The binder covers a surface made mostly of β-strands and adjoining loops, where hydrophobic side chains lie among many charged ones. This surface belongs to the target, a UPF0033 domain-containing protein from Vibrio, and the binder is an antibody Fv. All structures and outcomes here are computed, with none measured in an experiment.

Target sequence: MERLLDLRAERCPMALLLAKRYVTTLTVGEEAEVILSDESSFQDVERYFRLKNHLVISEKIDDGFRLKVVIQN

Starting design: VH: QVQLVQSGAEVKKPGASVKVSCKASGYNFLDSEIHWVRQAPGQGLEWMGRIIPEGGITKYAPRLQDRVTMTRDTSTSTVYMELSSLRSEDTAVYYCARRYSGPFGYWGQGTTVTVSS VL: DVVMTQSPLSLPVTLGQPASISCKSSQSLERGNRITYLNWFQQRPGQSPRRLIYEGSKRASGVPDRFSGSGSGTDFTLKISRVEAEDVGVYYCMQSKQTPYTFGQGTRLEIK

A model of the two together, with the target as the first chain:
């Protein structure tokens, strides 16, 4: 099942808090996408996932930013 | 300019294997999933699976998972799809496609694989 | 597996007239109320597919605004407001809600 957390209506700190809470519901090997509208929120969430040593793929998209995270621990 | 350039056409006998390459350029190879989709002659499209180049993490269509293997070589920015135990119904054009702003934002030119006895 | 059903399978259209293609899925392509996992592709004769629409209604970069996608739940529509000669080809809907991703049978658009 593909998991998506659409945070385009949110800004930090709320965007980061929601992203943190969401990935704590996931186990090793699970994948999720997070979509954000602003660069600052995107950078904060991306930094958090990398600090937790998850595999992170990020990209600029037409109307925001996409993060794919694969839970590694 | 994003490009996905695939290897040339292949003719195979039933029971053999084929390995198709897809060389990516114009973006950071590790940043996007690469998917494989095939199209039998005169038919529609069938998703085969995908690979996340960072880490080499794969997911395959259940109907093909026993016969398909996807790998990558990060030094050459190239993804490979190998299909074993070929049958005549595997005759198709095989496409690689890059996820960008949703599925399949960019497509390779296609590789024709013909399986004939 | 999610079954995707397109209609019509063959669509002759007069140049400059509108065209409409229906796509129905065997289950909802929405997760909650936020994202629609329905995509549209165009395949011109002898070419690779090209993405037209993602998330049900968003046009991909470089796609003319005469193409629009609409619908929700299980019923989706691709519209071309004024068909041009270069629009000839086969159009596919695809769901990306869950693997395996599955396509409709295709709709062949021709100029009559």
């Amino acid at each position: 099942m593909e998991r998506l957390l659409d945070l385009r209506a949110e800004r930090c700190p709320m965007a980061l808090l929601l992203a943190k809470r969401y990935v704590t519901t996931l186990t090793v090997g699970e994948e999720a996408e997070v979509i954000l509208s602003d660069e600052s929120s995107f950078q904060d969430v991306e930094r958090y996932f990398r600090l937790k040593n998850h595999l992170v793929i990020s990209e600029k998209i037409d109307d925001g930013f996409r993060l794919k995270v694969v839970i590694q621990n | 300019q994003v490009q996905l350039v695939q290897s040339g056409a292949e003719v195979k006998k039933p029971g053999a294997s084929v390995k198709v390459s897809c060389k990516a350029s114009g973006y950071n190879f590790l940043d996007s999933e690469i998917h494989w989709v095939r199209q039998a002659p005169g038919q529609g499209l069938e998703w085969m699976g995908r690979i996340i180049p960072e880490g080499g993490i794969t997911k395959y269509a259940p109907r093909l998972q026993d016969r398909v293997t996807m790998t990558r070589d990060t030094s050459t920015s190239t993804v490979y799809m190998e299909l074993s135990s070929l049958r005549s119904e595997d005759t198709a054009v095989y496409y690689c496609a890059r996820r960008y702003s949703g599925p399949f934002g960019y497509w390779g030119q296609g590789t024709t694989v013909t399986v004939s006895s | 597996d999610v079954v995707m059903t397109q209609s019509p399978l063959s669509l002759p259209v007069t140049l400059g007239q509108p065209a409409s293609i229906s796509c129905k899925s065997s289950q909802s392509l929405e997760r909650g109320n936020r994202i629609t996992y329905l995509n549209w592709f165009q395949q011109r004769p002898g070419q690779s597919p090209r993405r037209l629409i993602y998330e049900g209604s968003k046009r991909a970069s470089g796609v003319p605004d005469r193409f629009s996608g609409s619908g929700s739940g299980t019923d989706f529509t691709l519209k071309i407001s004024r068909v041009e000669a270069e629009d000839v080809g086969v159009y596919y809907c695809m769901q990306s809600k869950q693997t395996p991703y599955t396509f409709g049978q295709g709709t062949r658009l021709e100029i009559k």

Binder residues are marked HC (heavy chain) or LC (light chain). Numbering runs sequentially along each chain rather than following an antibody scheme.

## Design 1

Q: Would HC Arg50 to Asn, HC Tyr100 to Lys and LC Ile35 to His change binding relative to the starting design?

A: Yes, predicted binding is weaker. Beforehand, HC Arg50 forms a salt bridge with target Glu31, LC Ile35 rests against target Leu4 and Asp6, and HC Tyr100 only grazes the surface. The variant cannot be placed reliably, so its contacts are unknown and no single mutation takes the blame. The starting design remains the running best.

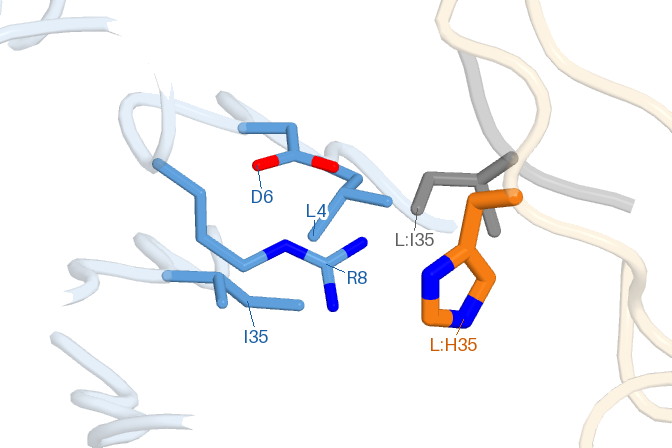
LC Ile35 to His, with the old side chain gray, the new one orange, and target Leu4, Asp6, Arg8 and Ile35 blue. In every panel, a dashed line is a polar contact in that particular model; the discussion ignores those that don't recur across predictions.

## Design 2

Q: Gain, loss or no change from HC Glu33 to Asp with LC Ser96 to Met?

A: A predicted loss, so neither is kept. HC Glu33 in CDR-H1 forms a salt bridge with target Lys68, while LC Ser96 hardly reaches target Glu2. The shorter Asp might reach the lysine less well, but the new pose is uncertain and the mutations cannot be separated.

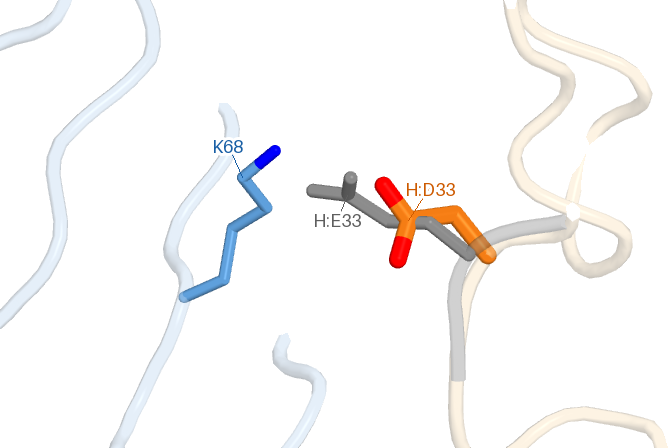
HC Glu33 to Asp beside target Lys68, with the variant overlaid on the earlier pose.

## Design 3

Q: Suppose LC Lys97 to Gln were present. Would this become a poorer binder?

A: No, it is predicted to be a better one. In CDR-L3, Lys only brushes target Glu2, whereas Gln forms a backbone-to-backbone hydrogen bond with it. The side chain probably helps indirectly, by letting the loop settle against the target's N-terminus. This design becomes the running best.

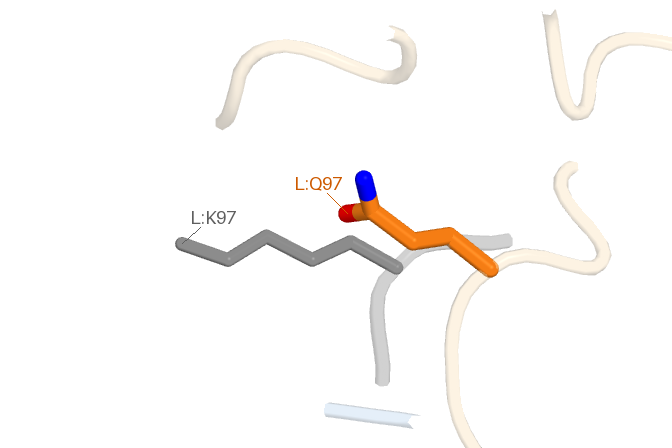
LC Lys97 to Gln, with no target residue near enough to be drawn.

## Design 4

Q: Does HC Asp31 to Asn raise binding?

A: It does in the prediction, and it is carried forward. Asp in this CDR-H1 position scarcely meets target Ile57, while Asn lies against target Glu59. HC Glu33 also gains a salt bridge with target Arg66. Removing a negative charge plausibly eases the approach to the acidic Glu59.

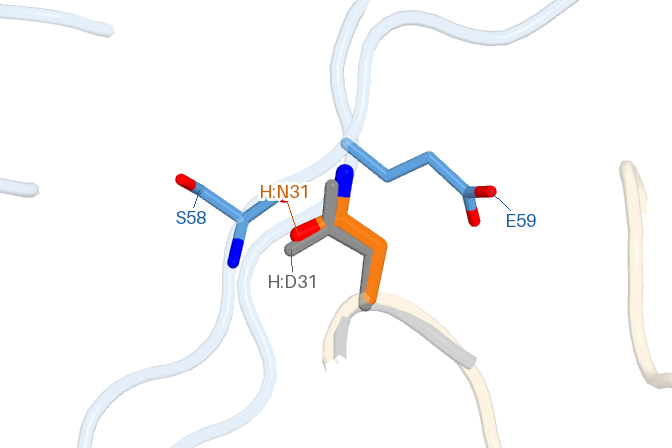
HC Asp31 to Asn near target Ser58 and Glu59, with the old binder overlaid on the new pose.

## Design 5

Q: Would HC Arg99 to Tyr, LC Gln97 to Lys and LC Thr99 to Leu make the Fv bind differently from the running best?

A: Yes, it is expected to bind more weakly, and all are dropped. HC Tyr99 lacks the arginine's salt bridge to target Glu33, LC Lys97 gives up contact with target Met1 and Glu2, and LC Leu99 finds no lasting partner. The pose also shifts. Reversing the mutation from design 3 probably contributes, though its share is unknown.

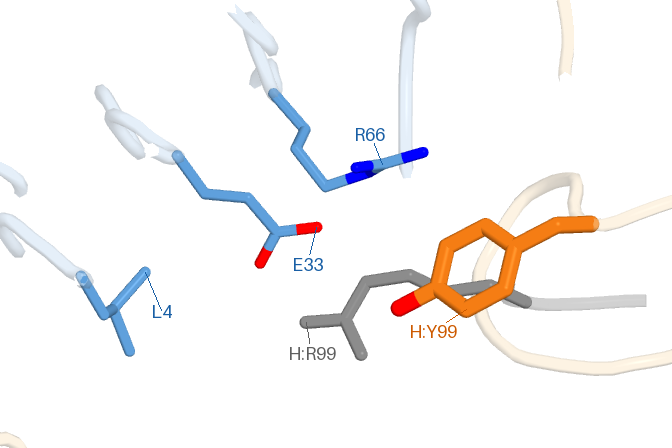
HC Arg99 to Tyr with target Leu4, Glu33 and Arg66.

## Design 6

Q: Gain, loss or no change from HC Ile57 to Val?

A: A computed loss, so Ile stays. In CDR-H2, Ile spans target Leu55 and Val70, but Val reaches only Leu55. HC Tyr100 also loses its packing against target Glu59. This hydrophobic patch seems to need the extra carbon of Ile.

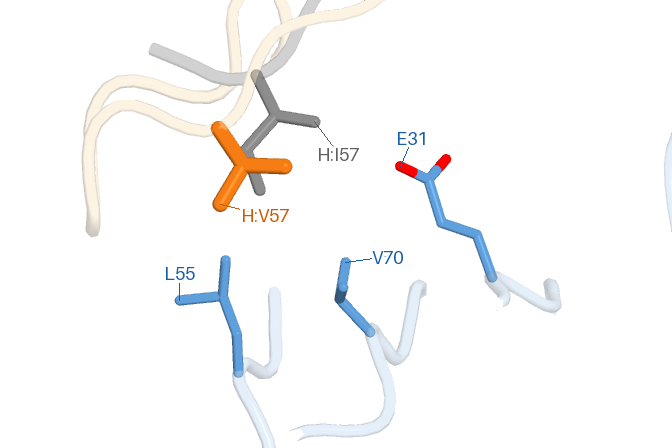
HC Ile57 to Val with target Glu31, Leu55 and Val70.

## Design 7

Q: Suppose HC Ile57 to Val came with HC Arg99 to Asp. Would the binder be poorer?

A: Yes, far poorer by prediction, and the running best stands. Val again misses target Val70. In CDR-H3, Asp forfeits the salt bridge to target Glu33 and the packing against target Arg66, while neighbouring HC Tyr100 loses contacts with target Ile61 and Asp62. The drop exceeds that for Val alone, suggesting that Asp adds harm in this setting.

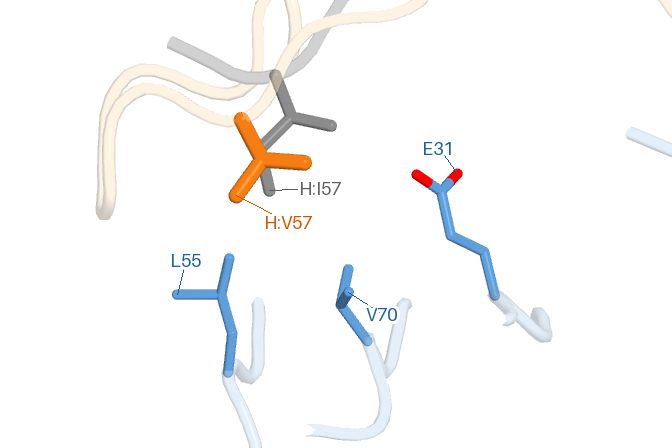
HC Ile57 to Val, one mutation of this pair, near target Glu31, Leu55 and Val70.

## Design 8

Q: Does HC Ile57 to Val with HC Ser101 to Asn raise binding?

A: It doesn't; it lowers predicted binding, and neither is kept. Contact with target Val70 is lost again. HC Ser101 hydrogen-bonds to the backbone of target Asp62, whereas Asn bonds through its own backbone to target Glu59 and leans on target Ile61. Contacts appear elsewhere, but HC Arg98 loses its salt bridge to Glu59, and HC Tyr100 its packing against Glu59 and Ile61.

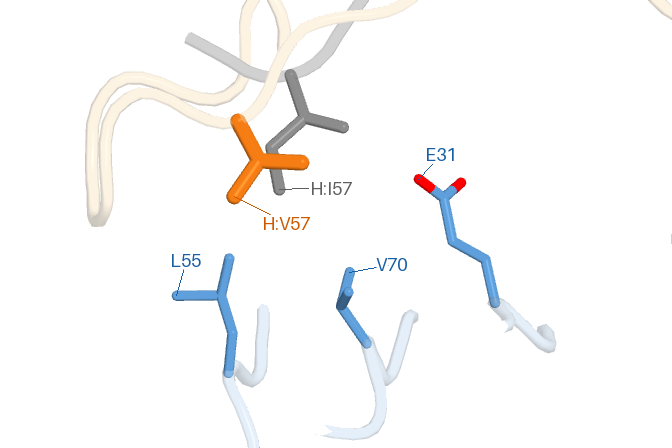
HC Ile57 to Val facing target Glu31, Leu55 and Val70.

## Design 9

Q: Would HC Glu54 to Ala, HC Gly55 to Tyr and LC Thr99 to Lys alter binding relative to the running best?

A: Yes, modelled binding is stronger, and all are carried forward. The old residues make only glancing contact, as does the new Ala. HC Tyr55, however, lies across target Leu55, Val56 and Ile57 and hydrogen-bonds to the Val56 backbone. LC Lys99 forms a salt bridge with target Glu2, despite nearing the like charge of target Lys68. Both the ring covering a strand and the new charge pair could help.

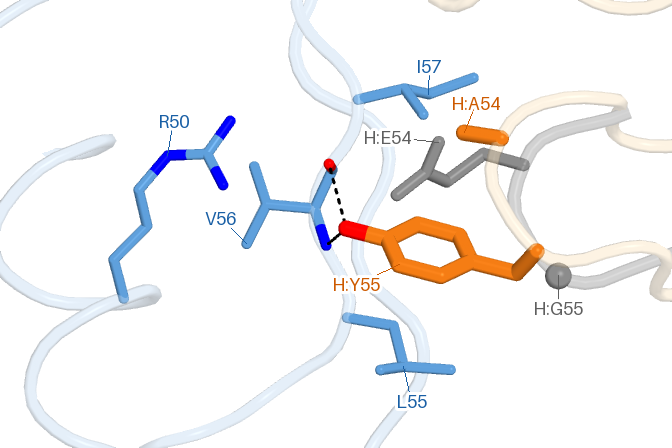
HC Gly55 to Tyr and HC Glu54 to Ala with target Arg50, Leu55, Val56 and Ile57.

## Design 10

Q: Gain, loss or no change from HC Arg99 to Asp with LC Ser96 to Thr?

A: A predicted gain, giving a new running best. The contacts do not readily explain it. Asp removes a positive charge near target Arg66, but replaces the salt bridge to target Glu33 with a like-charge encounter. LC Thr96, like Ser, only skims target Glu2. Given design 7, either the altered surroundings now suit Asp, or Thr outweighs its cost.

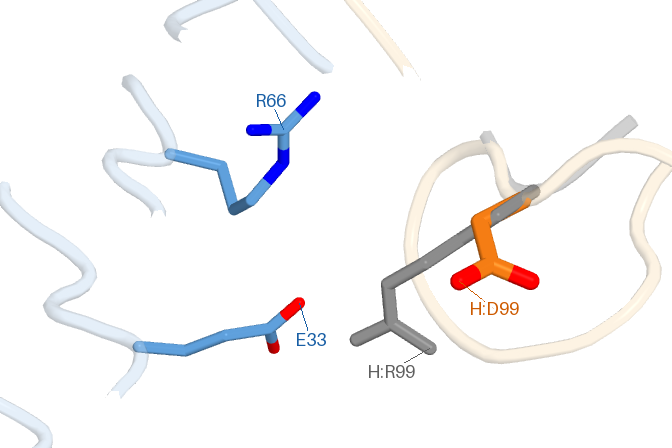
HC Arg99 to Asp with target Glu33 and Arg66.

## Design 11

Q: Suppose LC Thr96 to Ser, LC Gln97 to Lys and LC Lys99 to Ala were present. Would the binder be poorer?

A: Yes, it is computed to be poorer, so none is adopted. LC Lys97 loses the packing against target Met1 and the backbone hydrogen bond with target Glu2, Ala cannot form the salt bridge to Glu2, and Ser makes no stable contact. Together they appear to loosen the hold of CDR-L3 on the N-terminus.

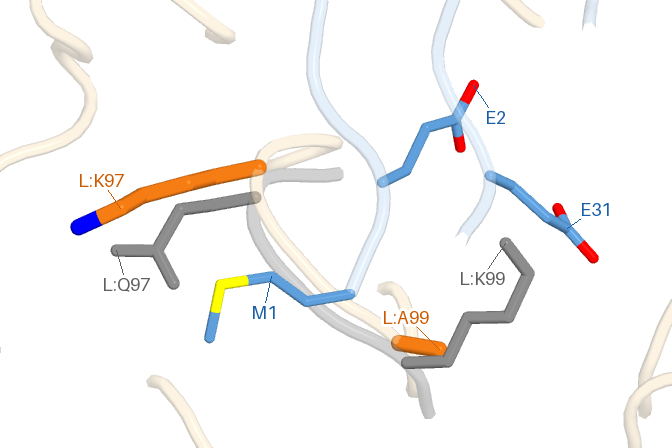
LC Gln97 to Lys and LC Lys99 to Ala with target Met1, Glu2 and Glu31.

## Design 12

Q: Does LC Tyr37 to Phe raise binding?

A: It does, as modelled, and Phe joins the running best. This CDR-L1 ring stays against target Leu4, although the hydrogen bond to that residue's backbone disappears. Packing is gained between HC Ile57 and target Val70, HC Ser101 and target Asp62, and LC Ile35 and target Asp6. Removing the hydroxyl may let the wider interface seat better.

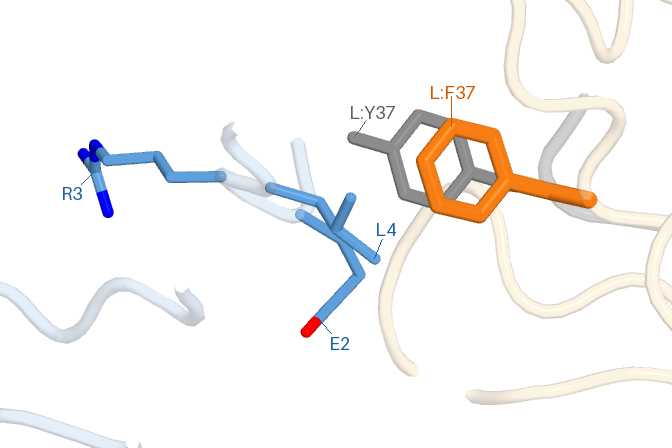
LC Tyr37 to Phe with target Glu2, Arg3 and Leu4.

## Design 13

Q: Would HC Asn31 to Trp leave binding any different from the running best?

A: Yes, it is predicted to be much weaker, so Asn stays. Asn contacts target Ser58 and Glu59, and its backbone hydrogen-bonds to target Arg66. Trp retains only the Glu59 contact, and LC Arg31 comes off target Met1. The bulky ring probably fits this polar spot poorly.

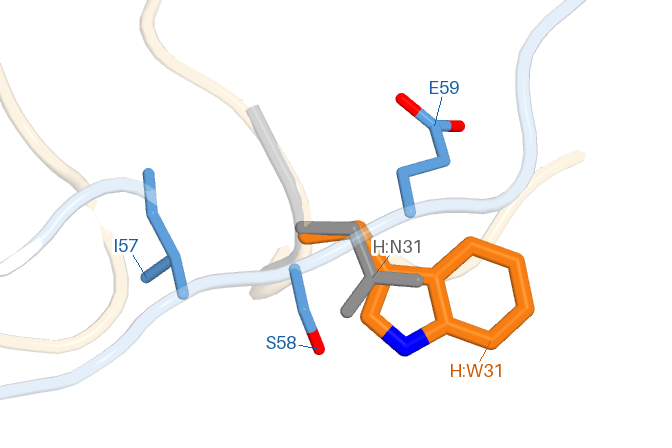
HC Asn31 to Trp with target Ile57, Ser58 and Glu59.

## Design 14

Q: Gain, loss or no change from LC Arg31 to Glu?

A: Essentially no predicted change, and the running best keeps Arg. Arg rests on target Met1, while Glu only grazes target Met1 and Glu2. Tolerance of a charge reversal suggests that this CDR-L1 position contributes little.

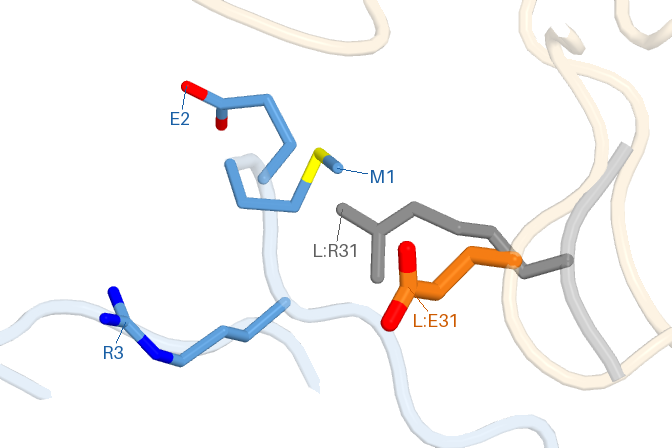
LC Arg31 to Glu with target Met1, Glu2 and Arg3.

## Design 15

Q: Suppose HC Glu33 to Trp and LC Ile35 to Arg were present. Would the binder be poorer?

A: Yes, it is expected to be far poorer, and both are discarded. Trp touches target Ile57 and Lys68 but cannot replace the salt bridge to the lysine. Arg keeps contact with target Leu4 but loses target Asp6, despite their opposite charges. Either mutation could drive the decline.

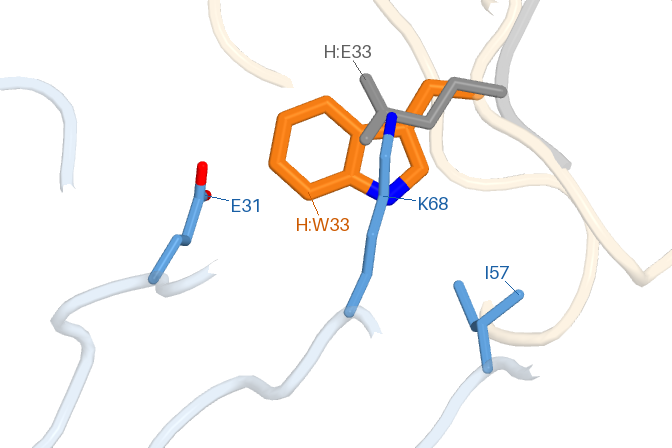
HC Glu33 to Trp with target Glu31, Ile57 and Lys68.

## Design 16

Q: Does HC Tyr55 to Gly raise binding?

A: It doesn't; it lowers computed binding, so Tyr is retained. Packing along target Leu55, Val56 and Ile57 and the hydrogen bond to Val56 give way to a faint touch on Leu55. HC Asn31 also loses contacts with target Glu59 and Arg66. This lone reversal supports a contribution from Tyr to the gain in design 9.

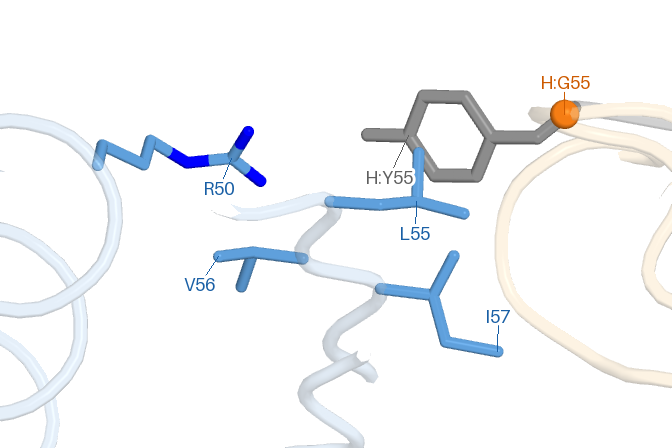
HC Tyr55 to Gly with target Arg50, Leu55, Val56 and Ile57.

## What the target wants

Design 12 is the overall best, predicted to bind far better than the start. Its HC carries Asp31 to Asn, Glu54 to Ala, Gly55 to Tyr and Arg99 to Asp. Its LC carries Tyr37 to Phe, Ser96 to Thr, Lys97 to Gln and Thr99 to Lys.

Final design: VH: QVQLVQSGAEVKKPGASVKVSCKASGYNFLNSEIHWVRQAPGQGLEWMGRIIPAYGITKYAPRLQDRVTMTRDTSTSTVYMELSSLRSEDTAVYYCARDYSGPFGYWGQGTTVTVSS VL: DVVMTQSPLSLPVTLGQPASISCKSSQSLERGNRITFLNWFQQRPGQSPRRLIYEGSKRASGVPDRFSGSGSGTDFTLKISRVEAEDVGVYYCMQTQQKPYTFGQGTRLEIK

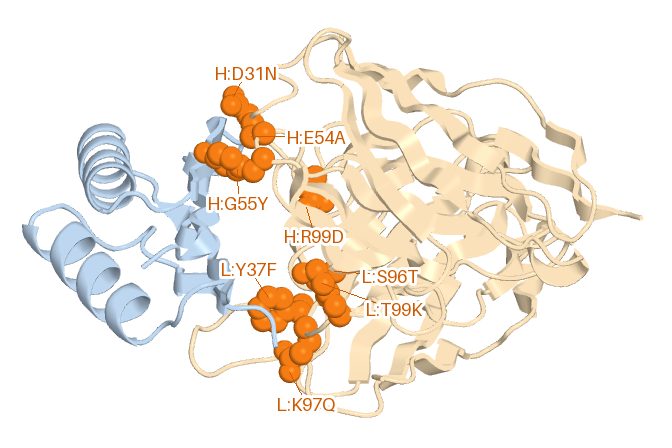
The final complex, with the target pale blue, the binder pale orange and side chains that differ from the start as orange spheres.

The predictions favor covering the target's hydrophobic strand residues: HC Tyr55 over Leu55, Val56 and Ile57, HC Ile57 reaching Val70, and LC Phe37 and LC Ile35 on Leu4. They also favor neutral amides at HC 31, beside target Glu59, and at LC 97, whose backbone pairs with target Glu2.

Complementary charges complete the modelled interface. HC Glu33, Arg50 and Arg98 meet target Lys68, Glu31 and Glu59 respectively, while LC Glu55, Lys58 and Lys99 meet target Arg8, Asp63 and Glu2, though none of these pairs is tested alone. HC Tyr100 and Ser101 add hydrogen bonds to the target's loop at Asp62. LC 31 accepts either charge, and the best choice at HC 99 remains unsettled.

The predictions disfavor shrinking HC Tyr55 or HC Ile57, placing Asp or bulky Trp at HC 31, and restoring Lys at LC 97. Replacing HC Glu33 or LC Ile35 also looks risky, although that evidence comes only from combined mutations.